# Side-chain replacements in a nanobody against PHLDB1

A tyrosine on a strand, near a helix bearing both charged and hydrophobic side chains, was the landmark of this site on human Pleckstrin homology-like domain family B member 1 (PHLDB1). All structures and outcomes were computed, not measured, with each effect judged by comparing predicted interfaces.

Target: SKVCRGYLVKMGGKIKSWKKRWFVFDRLKRTLSYYVDKHETKLKGVIYFQAIEEVYYDHLRSAAKKRFFRFTMVTESPNPALTFCVKTHDRLYYMVAPSAEAMRIWMDVIVTGAE

Starting nanobody: EVQLVESGGGLVQPGGSLRLSCAASGFTFDDYYMSWVRQAPGKGLEWIGRIYSGGRTSYNPSLKSLVTISRDNSKNTLYLQMNSLRAEDTATYYCARELYFKRTDSSGKTTYYMDVWGQGTTVTVSS

Predicted starting complex, target first:
């Protein structure tokens, strides 16, 4: 598929709270964009594929012992088992999927896009 | 203990087909990318392909028409289907768990890290 769209809950950048955002993965544009809602009229951010350094399941993080140094957030993920992370050079995005299947689909499209 | 155990190797005639299995234990199989790699006698490692956690696959272009990788998450098992086998497919076949996607620089180049390997299963293609 060349485009994947759907709601994910993400940790906010400036205000550290969990926010529902409409995400659009576009393989041709090579972007993962997110909007306020499904109408796609108010863009909140863009993640360019070339900026993506790591994509991983939050609950399975074991590489490089980063778990020992994880910053404790003021608010924990509403569903840690459904949380995946996208790391860029300047930010770590935490996203919560609506189901395990959705999480795996999003992980697959993002990783294959960022290859 | 994290383990990968390959099976299904053996002697097969040229033109034949074979399905290899890789039984995984000790980790949440569903969430990991998995690869098949082979090594012919006296040769280096040759990557066959990868299956992602959501089921997408990616293959070595030179082998794409000959192989199919699949997974059964309910059985924690990875499969490699091989068809139209030839003598040059004689090799030890390994499954490997990949840790996650990594990029080495901003040019888009990627490096995959295989942190757990099986012991391998030997396939011999011979009359």
């Amino acid at each position: 598929s060349k485009v994947c769209r759907g709601y994910l809950v993400k940790m906010g950048g400036k205000i550290k709270s969990w926010k529902k955002r409409w995400f659009v993965f576009d393989r041709l544009k090579r972007t993962l964009s997110y909007y306020v809602d499904k109408h796609e009229t108010k863009l909140k951010g863009v993640i360019y594929f070339q900026a993506i350094e790591e994509v991983y399941y939050d609950h399975l993080r074991s590489a490089a012992k980063k778990r020992f140094f994880r910053f404790t957030m003021v608010t924990e993920s509403p569903n840690p088992a459904l949380t995946f992370c996208v790391k860029t050079h300047d930010r770590l995005y935490y996203m919560v999927a609506p189901s395990a299947e959705a999480m795996r689909i999003w992980m697959d499209v993002i990783v294959t896009g960022a290859e | 203990e994290v383990q990968l155990v390959e099976s299904g190797g053996g002697l097969v005639q040229p033109g034949g087909s074979l399905r290899l299995s890789c039984a995984a234990s000790g980790f949440t199989f569903d969430d990991y990318y998995m690869s098949w790699v082979r090594q012919a006698p006296g040769k280096g490692l040759e990557w066959i392909g990868r299956i992602y956690s959501g089921g997408r696959t990616s293959y070595n272009p030179s082998l794409k028409s000959l192989v199919t990788i699949s997974r059964d998450n309910s059985k924690n098992t990875l499969y490699l289907q091989m068809n139209s086998l030839r003598a040059e497919d004689t090799a030890t076949y390994y499954c490997a768990r990949e840790l996650y996607f990594k990029r080495t620089d901003s040019s888009g180049k990627t490096t995959y890290y295989m942190d757990v390997w099986g012991q391998g299963t030997t396939v011999t293609v011979s009359s």

Residues belong to the nanobody unless assigned to the target.

## Arg56 to Tyr

This CDR2 replacement ranked higher and became the reference. The starting nanobody had no reliable placement, whereas the new tyrosine rested against target Thr112. A neutral ring may have suited that spot better than a long, charged side chain.

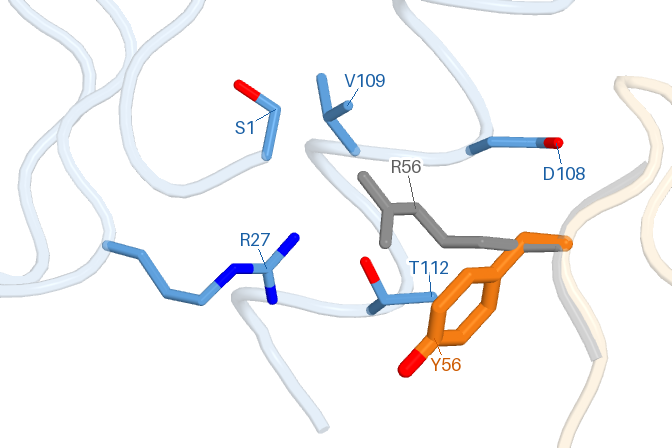
Arg56 to Tyr (old side chain gray, new orange), with target Asp108, Val109 and Thr112 in blue. Throughout, dashed lines are the polar contacts of just the one model drawn; only those that persist from model to model count as bonds in the text.

## Tyr56 to Ser, Leu99 to Tyr

The pair was predicted to be tolerated, without gain, so the reference stayed. Ser56 traded target Thr112 for hydrogen bonds to target Asp108, perhaps an even exchange. In CDR3, Tyr99 grazed target Leu60 and Ala63, where leucine had lacked a steady partner.

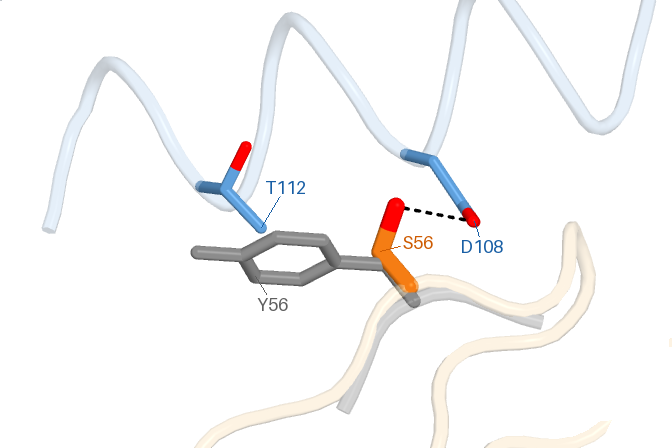
Tyr56 to Ser, with target Asp108 and Thr112.

## Tyr33 to Trp, Lys102 to Ile, Thr104 to Asn, Ser107 to Thr

Predicted affinity fell, and the variant was dropped. Tyr33 had leaned on target Val111 and Lys102 on target Glu54; the other two had no stable contacts. The new complex could not be placed reliably, leaving the cause unresolved.

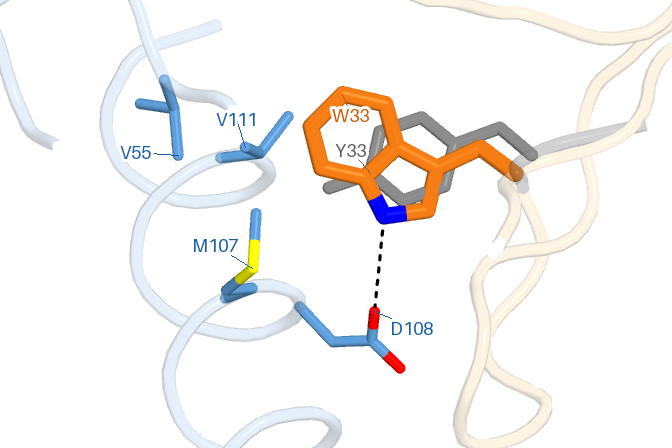
Tyr33 to Trp, with target Val55, Met107, Asp108 and Val111.

## Tyr56 to Thr

Threonine ranked about level with tyrosine, which was retained. Like serine, it left target Thr112 and hydrogen-bonded to target Asp108, suggesting that a small hydroxyl residue could compensate for the ring's packing.

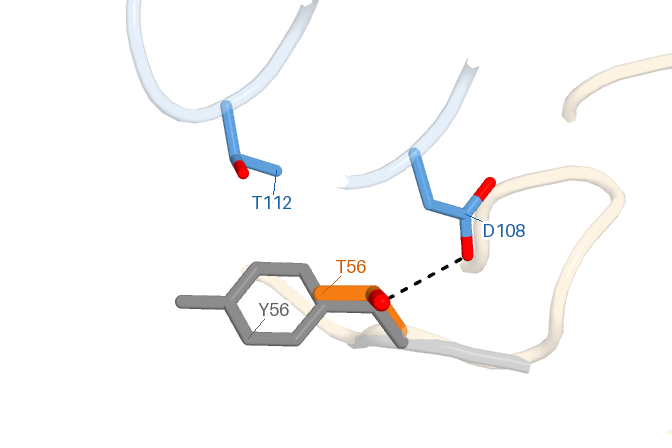
Tyr56 to Thr, with target Asp108 and Thr112.

## Tyr56 to Ser, Leu99 to Trp

The modelled interaction hardly changed, and the reference stood. Ser56 again bonded to target Asp108, while Trp99 reached target Tyr56, Leu60, Arg61 and Ala64. Losses elsewhere may have offset this: Asp30 stopped packing against target Arg104, and Tyr33 against target Val111.

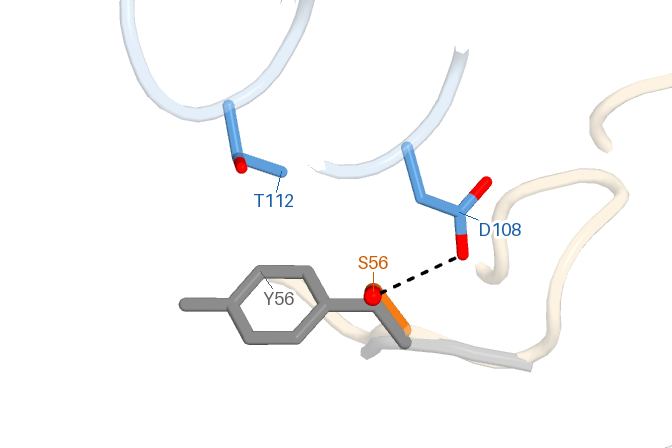
Tyr56 to Ser, beside target Asp108 and Thr112.

## Asp31 to Leu, Tyr33 to Trp, Tyr100 to Lys, Lys102 to Ile, Thr104 to Asn

Predicted affinity rose sharply, and all five replacements were carried forward. In CDR1, Tyr33 had touched only target Val111. Trp33 spanned strand and helix, packing against target Val55, Tyr57, Met107 and Val111 and hydrogen-bonding to target Tyr57 and Asp108. Leu31 gave up a salt bridge to target Arg104 but gained nonpolar contact with target Ala100 and Met103.

Lys100 replaced tyrosine's glancing contacts with a salt bridge to target Glu54, which Ile102 only brushed; Asn104 remained unengaged. The replacements at 33, 102 and 104 had also appeared in a lower-ranked variant, so context evidently mattered, and none could be credited alone.

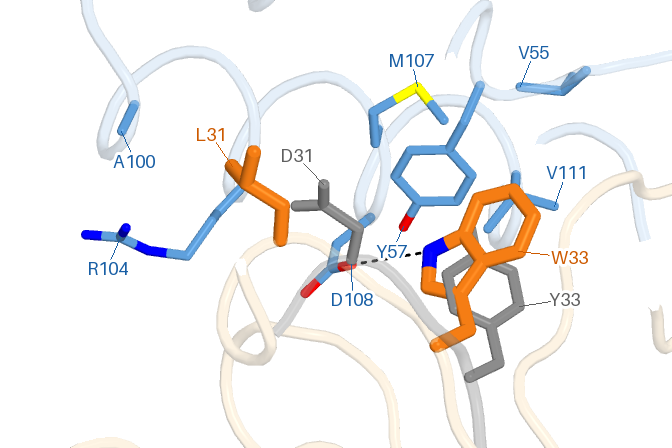
Tyr33 to Trp and Asp31 to Leu, with target Val55, Tyr57, Arg104 and Met107.

## Tyr56 to Ser, Glu98 to Asp, Leu99 to Ile, Asp105 to Pro, Ser107 to Thr

This variant ranked far higher and became the reference. Ile99 kept the main-chain hydrogen bond to target Tyr57 while shifting its packing to target His59, and Tyr112 gained packing against target Glu115. Pro105 skimmed target Glu53, so removing aspartate may have eased repulsion. Asp98 still only grazed target Tyr57, and positions 56 and 107 had no steady partners before or after. These modest changes did not explain so large a gain.

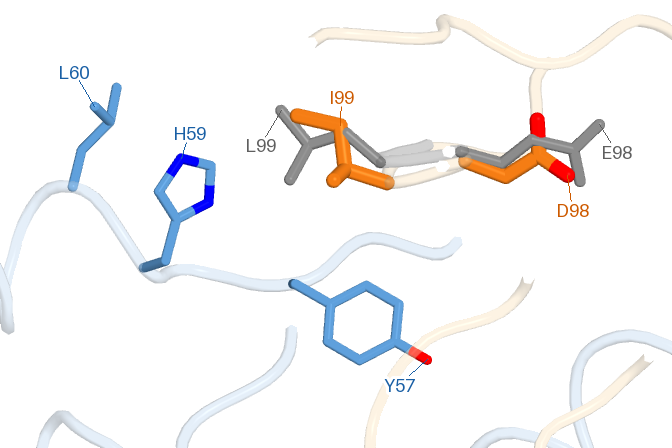
Leu99 to Ile and Glu98 to Asp, with target Tyr57, His59 and Leu60.

## Asp30 to Gln, Ser53 to Tyr, Arg103 to Tyr, Pro105 to Lys

The modelled interaction got much weaker, and the set was discarded. Gln30 lost the salt bridge to target Arg104, Tyr103 lacked arginine's hydrogen bonds to the backbone of target Ile52 and Ala114, and Lys105 made no lasting contact. Tyr53 touched more of the helix than serine had, but its bulk may have displaced CDR1, where Leu31 and Tyr32 lost contacts with target Tyr57.

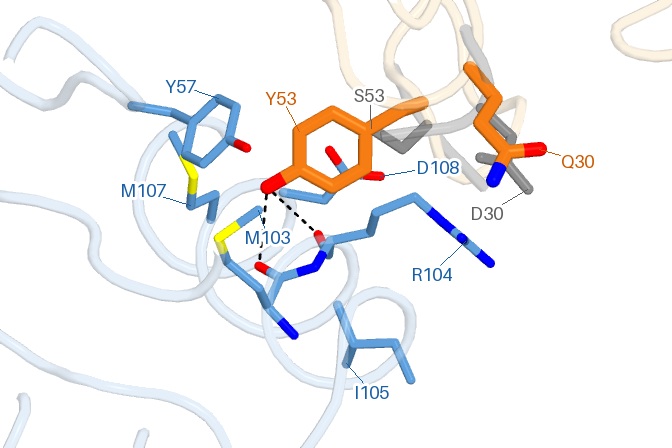
Ser53 to Tyr and Asp30 to Gln, with target Met103, Arg104, Met107 and Asp108.

## Trp33 to Ile, Tyr52 to Lys, Phe101 to Val, Tyr112 to Lys

Together these were predicted to be severely damaging and were not kept. All four aromatic residues had packed around target Val111, and both tyrosines had hydrogen-bonded to target Glu115. No dependable arrangement remained, plausibly because smaller or charged side chains dismantled a hydrophobic core.

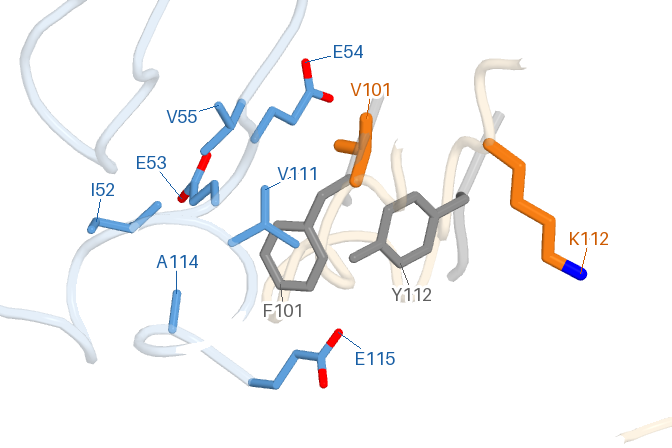
Phe101 to Val and Tyr112 to Lys, with target Val55, Val111, Ala114 and Glu115.

## Leu31 to Asp, Gly54 to Tyr

Predicted affinity held about steady, leaving the reference in place. Asp31 exchanged packing against target Met103 for a salt bridge with target Arg104, and Tyr54 added contact with target Arg104 and Ile105. Trp33, however, lost its packing and backbone hydrogen bond to target Tyr57, possibly cancelling those gains.

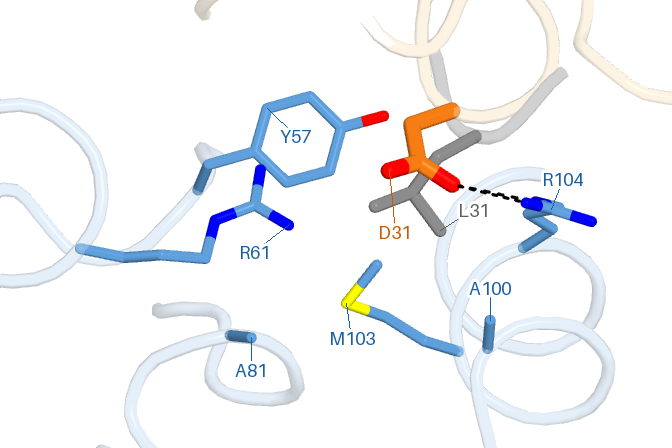
Leu31 to Asp, with target Tyr57, Met103 and Arg104.

## Ser53 to Thr, Gly54 to Arg, Ser56 to Lys, Ser106 to Lys, Lys109 to Glu

This combination ranked slightly higher and took over as the reference. Thr53 preserved serine's hydrogen bonds to target Asp108 and added one to the backbone of target Arg104. Arg54 lay against target Arg104 and Ile105, which glycine had not packed against. Lys56 barely reached target Thr112, and positions 106 and 109 stayed unengaged, so closer helix coverage was a plausible explanation.

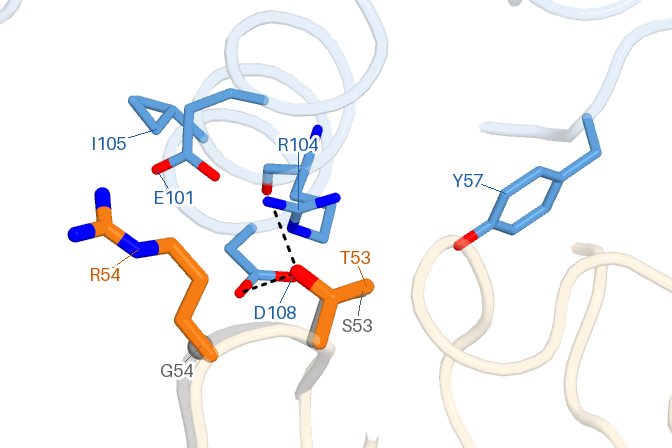
Ser53 to Thr and Gly54 to Arg, with target Arg104, Ile105 and Asp108.

## Tyr32 to Asn

With asparagine, predicted affinity fell, so tyrosine stayed. Tyr32 had packed against target Tyr57 and His59 and hydrogen-bonded to the histidine. Asn32 kept only the contact with target Tyr57, probably being too short to serve both.

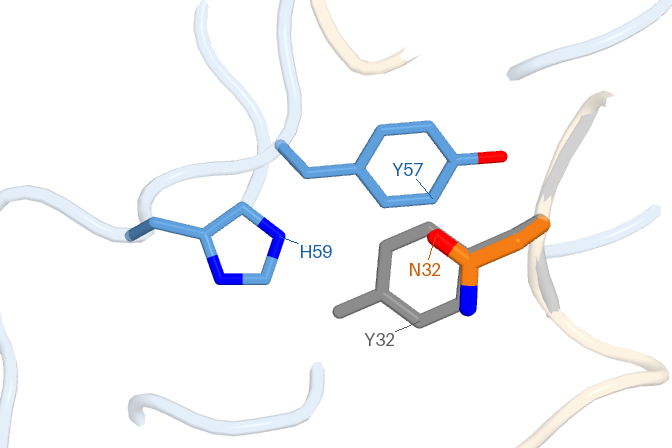
Tyr32 to Asn, with target Tyr57 and His59.

## Tyr112 to Asp

Aspartate left the ranking essentially unchanged and was not adopted. It lost tyrosine's packing against target Val111 and hydrogen bond to target Glu115 without finding another partner. Those contacts were apparently dispensable here.

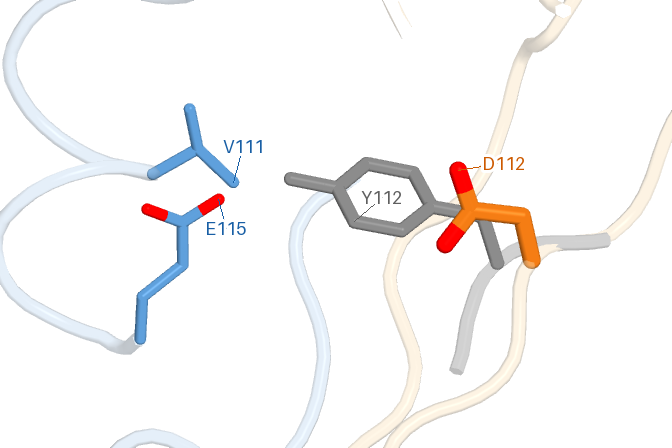
Tyr112 to Asp, with target Val111 and Glu115.

## Lys56 to Ser, Met114 to Phe, Val116 to Tyr

The variant ranked far lower and was set aside. Ser56 grazed target Thr112 as lysine had, and positions 114 and 116 had no steady target contact in either form. Yet Phe101 lost target Ala114, and Tyr112 lost target Val111 and Glu115, hinting that the added rings disturbed CDR3 indirectly.

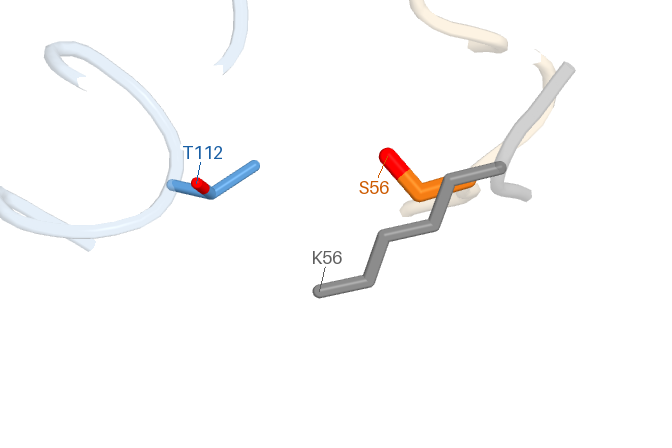
Lys56 to Ser, with target Thr112.

## Lys56 to Ser, Thr111 to Lys

These replacements were predicted to be tolerated but no better, and the reference remained. Neither new residue steadily contacted the target, and position 56 gave up only a faint touch on target Thr112. This pointed to the replacements at 114 and 116, singly or together, as the likelier cause of the preceding drop.

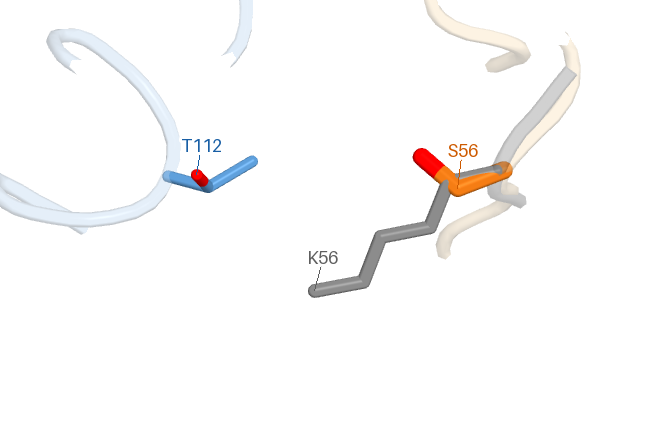
Lys56 to Ser, near target Thr112.

## What the predictions favored

The best design was the reference formed when Thr53, Arg54, Lys56, Lys106 and Glu109 were added. It ranked far above the start and had a confidently predicted interface.

Final nanobody: EVQLVESGGGLVQPGGSLRLSCAASGFTFDLYWMSWVRQAPGKGLEWIGRIYTRGKTSYNPSLKSLVTISRDNSKNTLYLQMNSLRAEDTATYYCARDIKFIRNPKTGETTYYMDVWGQGTTVTVSS

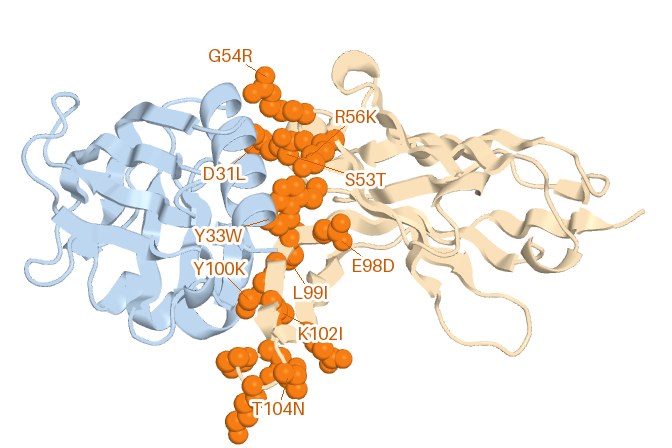
The final complex, with the target pale blue, the nanobody pale orange and side chains differing from the start as orange spheres.

The predictions favored an aromatic cluster of Trp33, Tyr52 and Phe101 around target Val111, although their contributions were never separated. Tyr32, against target Tyr57 and His59, had support from a single replacement. Along the target strand, Ile99, Phe101 and Arg103 paired main chains with target Tyr57, Val55 and Glu53.

Around that core, the favored design matched charges: Asp30 with target Arg104, Lys100 with target Glu54, and Arg50 with target Glu115. It also had a small hydroxyl residue at 53 for target Asp108 and arginine at 103 for the target backbone. Positions 56, 99 and 112 were more forgiving. The predictions argued against shortening Tyr32, stripping the aromatic cluster, combining bulk at 53 with loss of Asp30 and Arg103, or placing rings at both 114 and 116.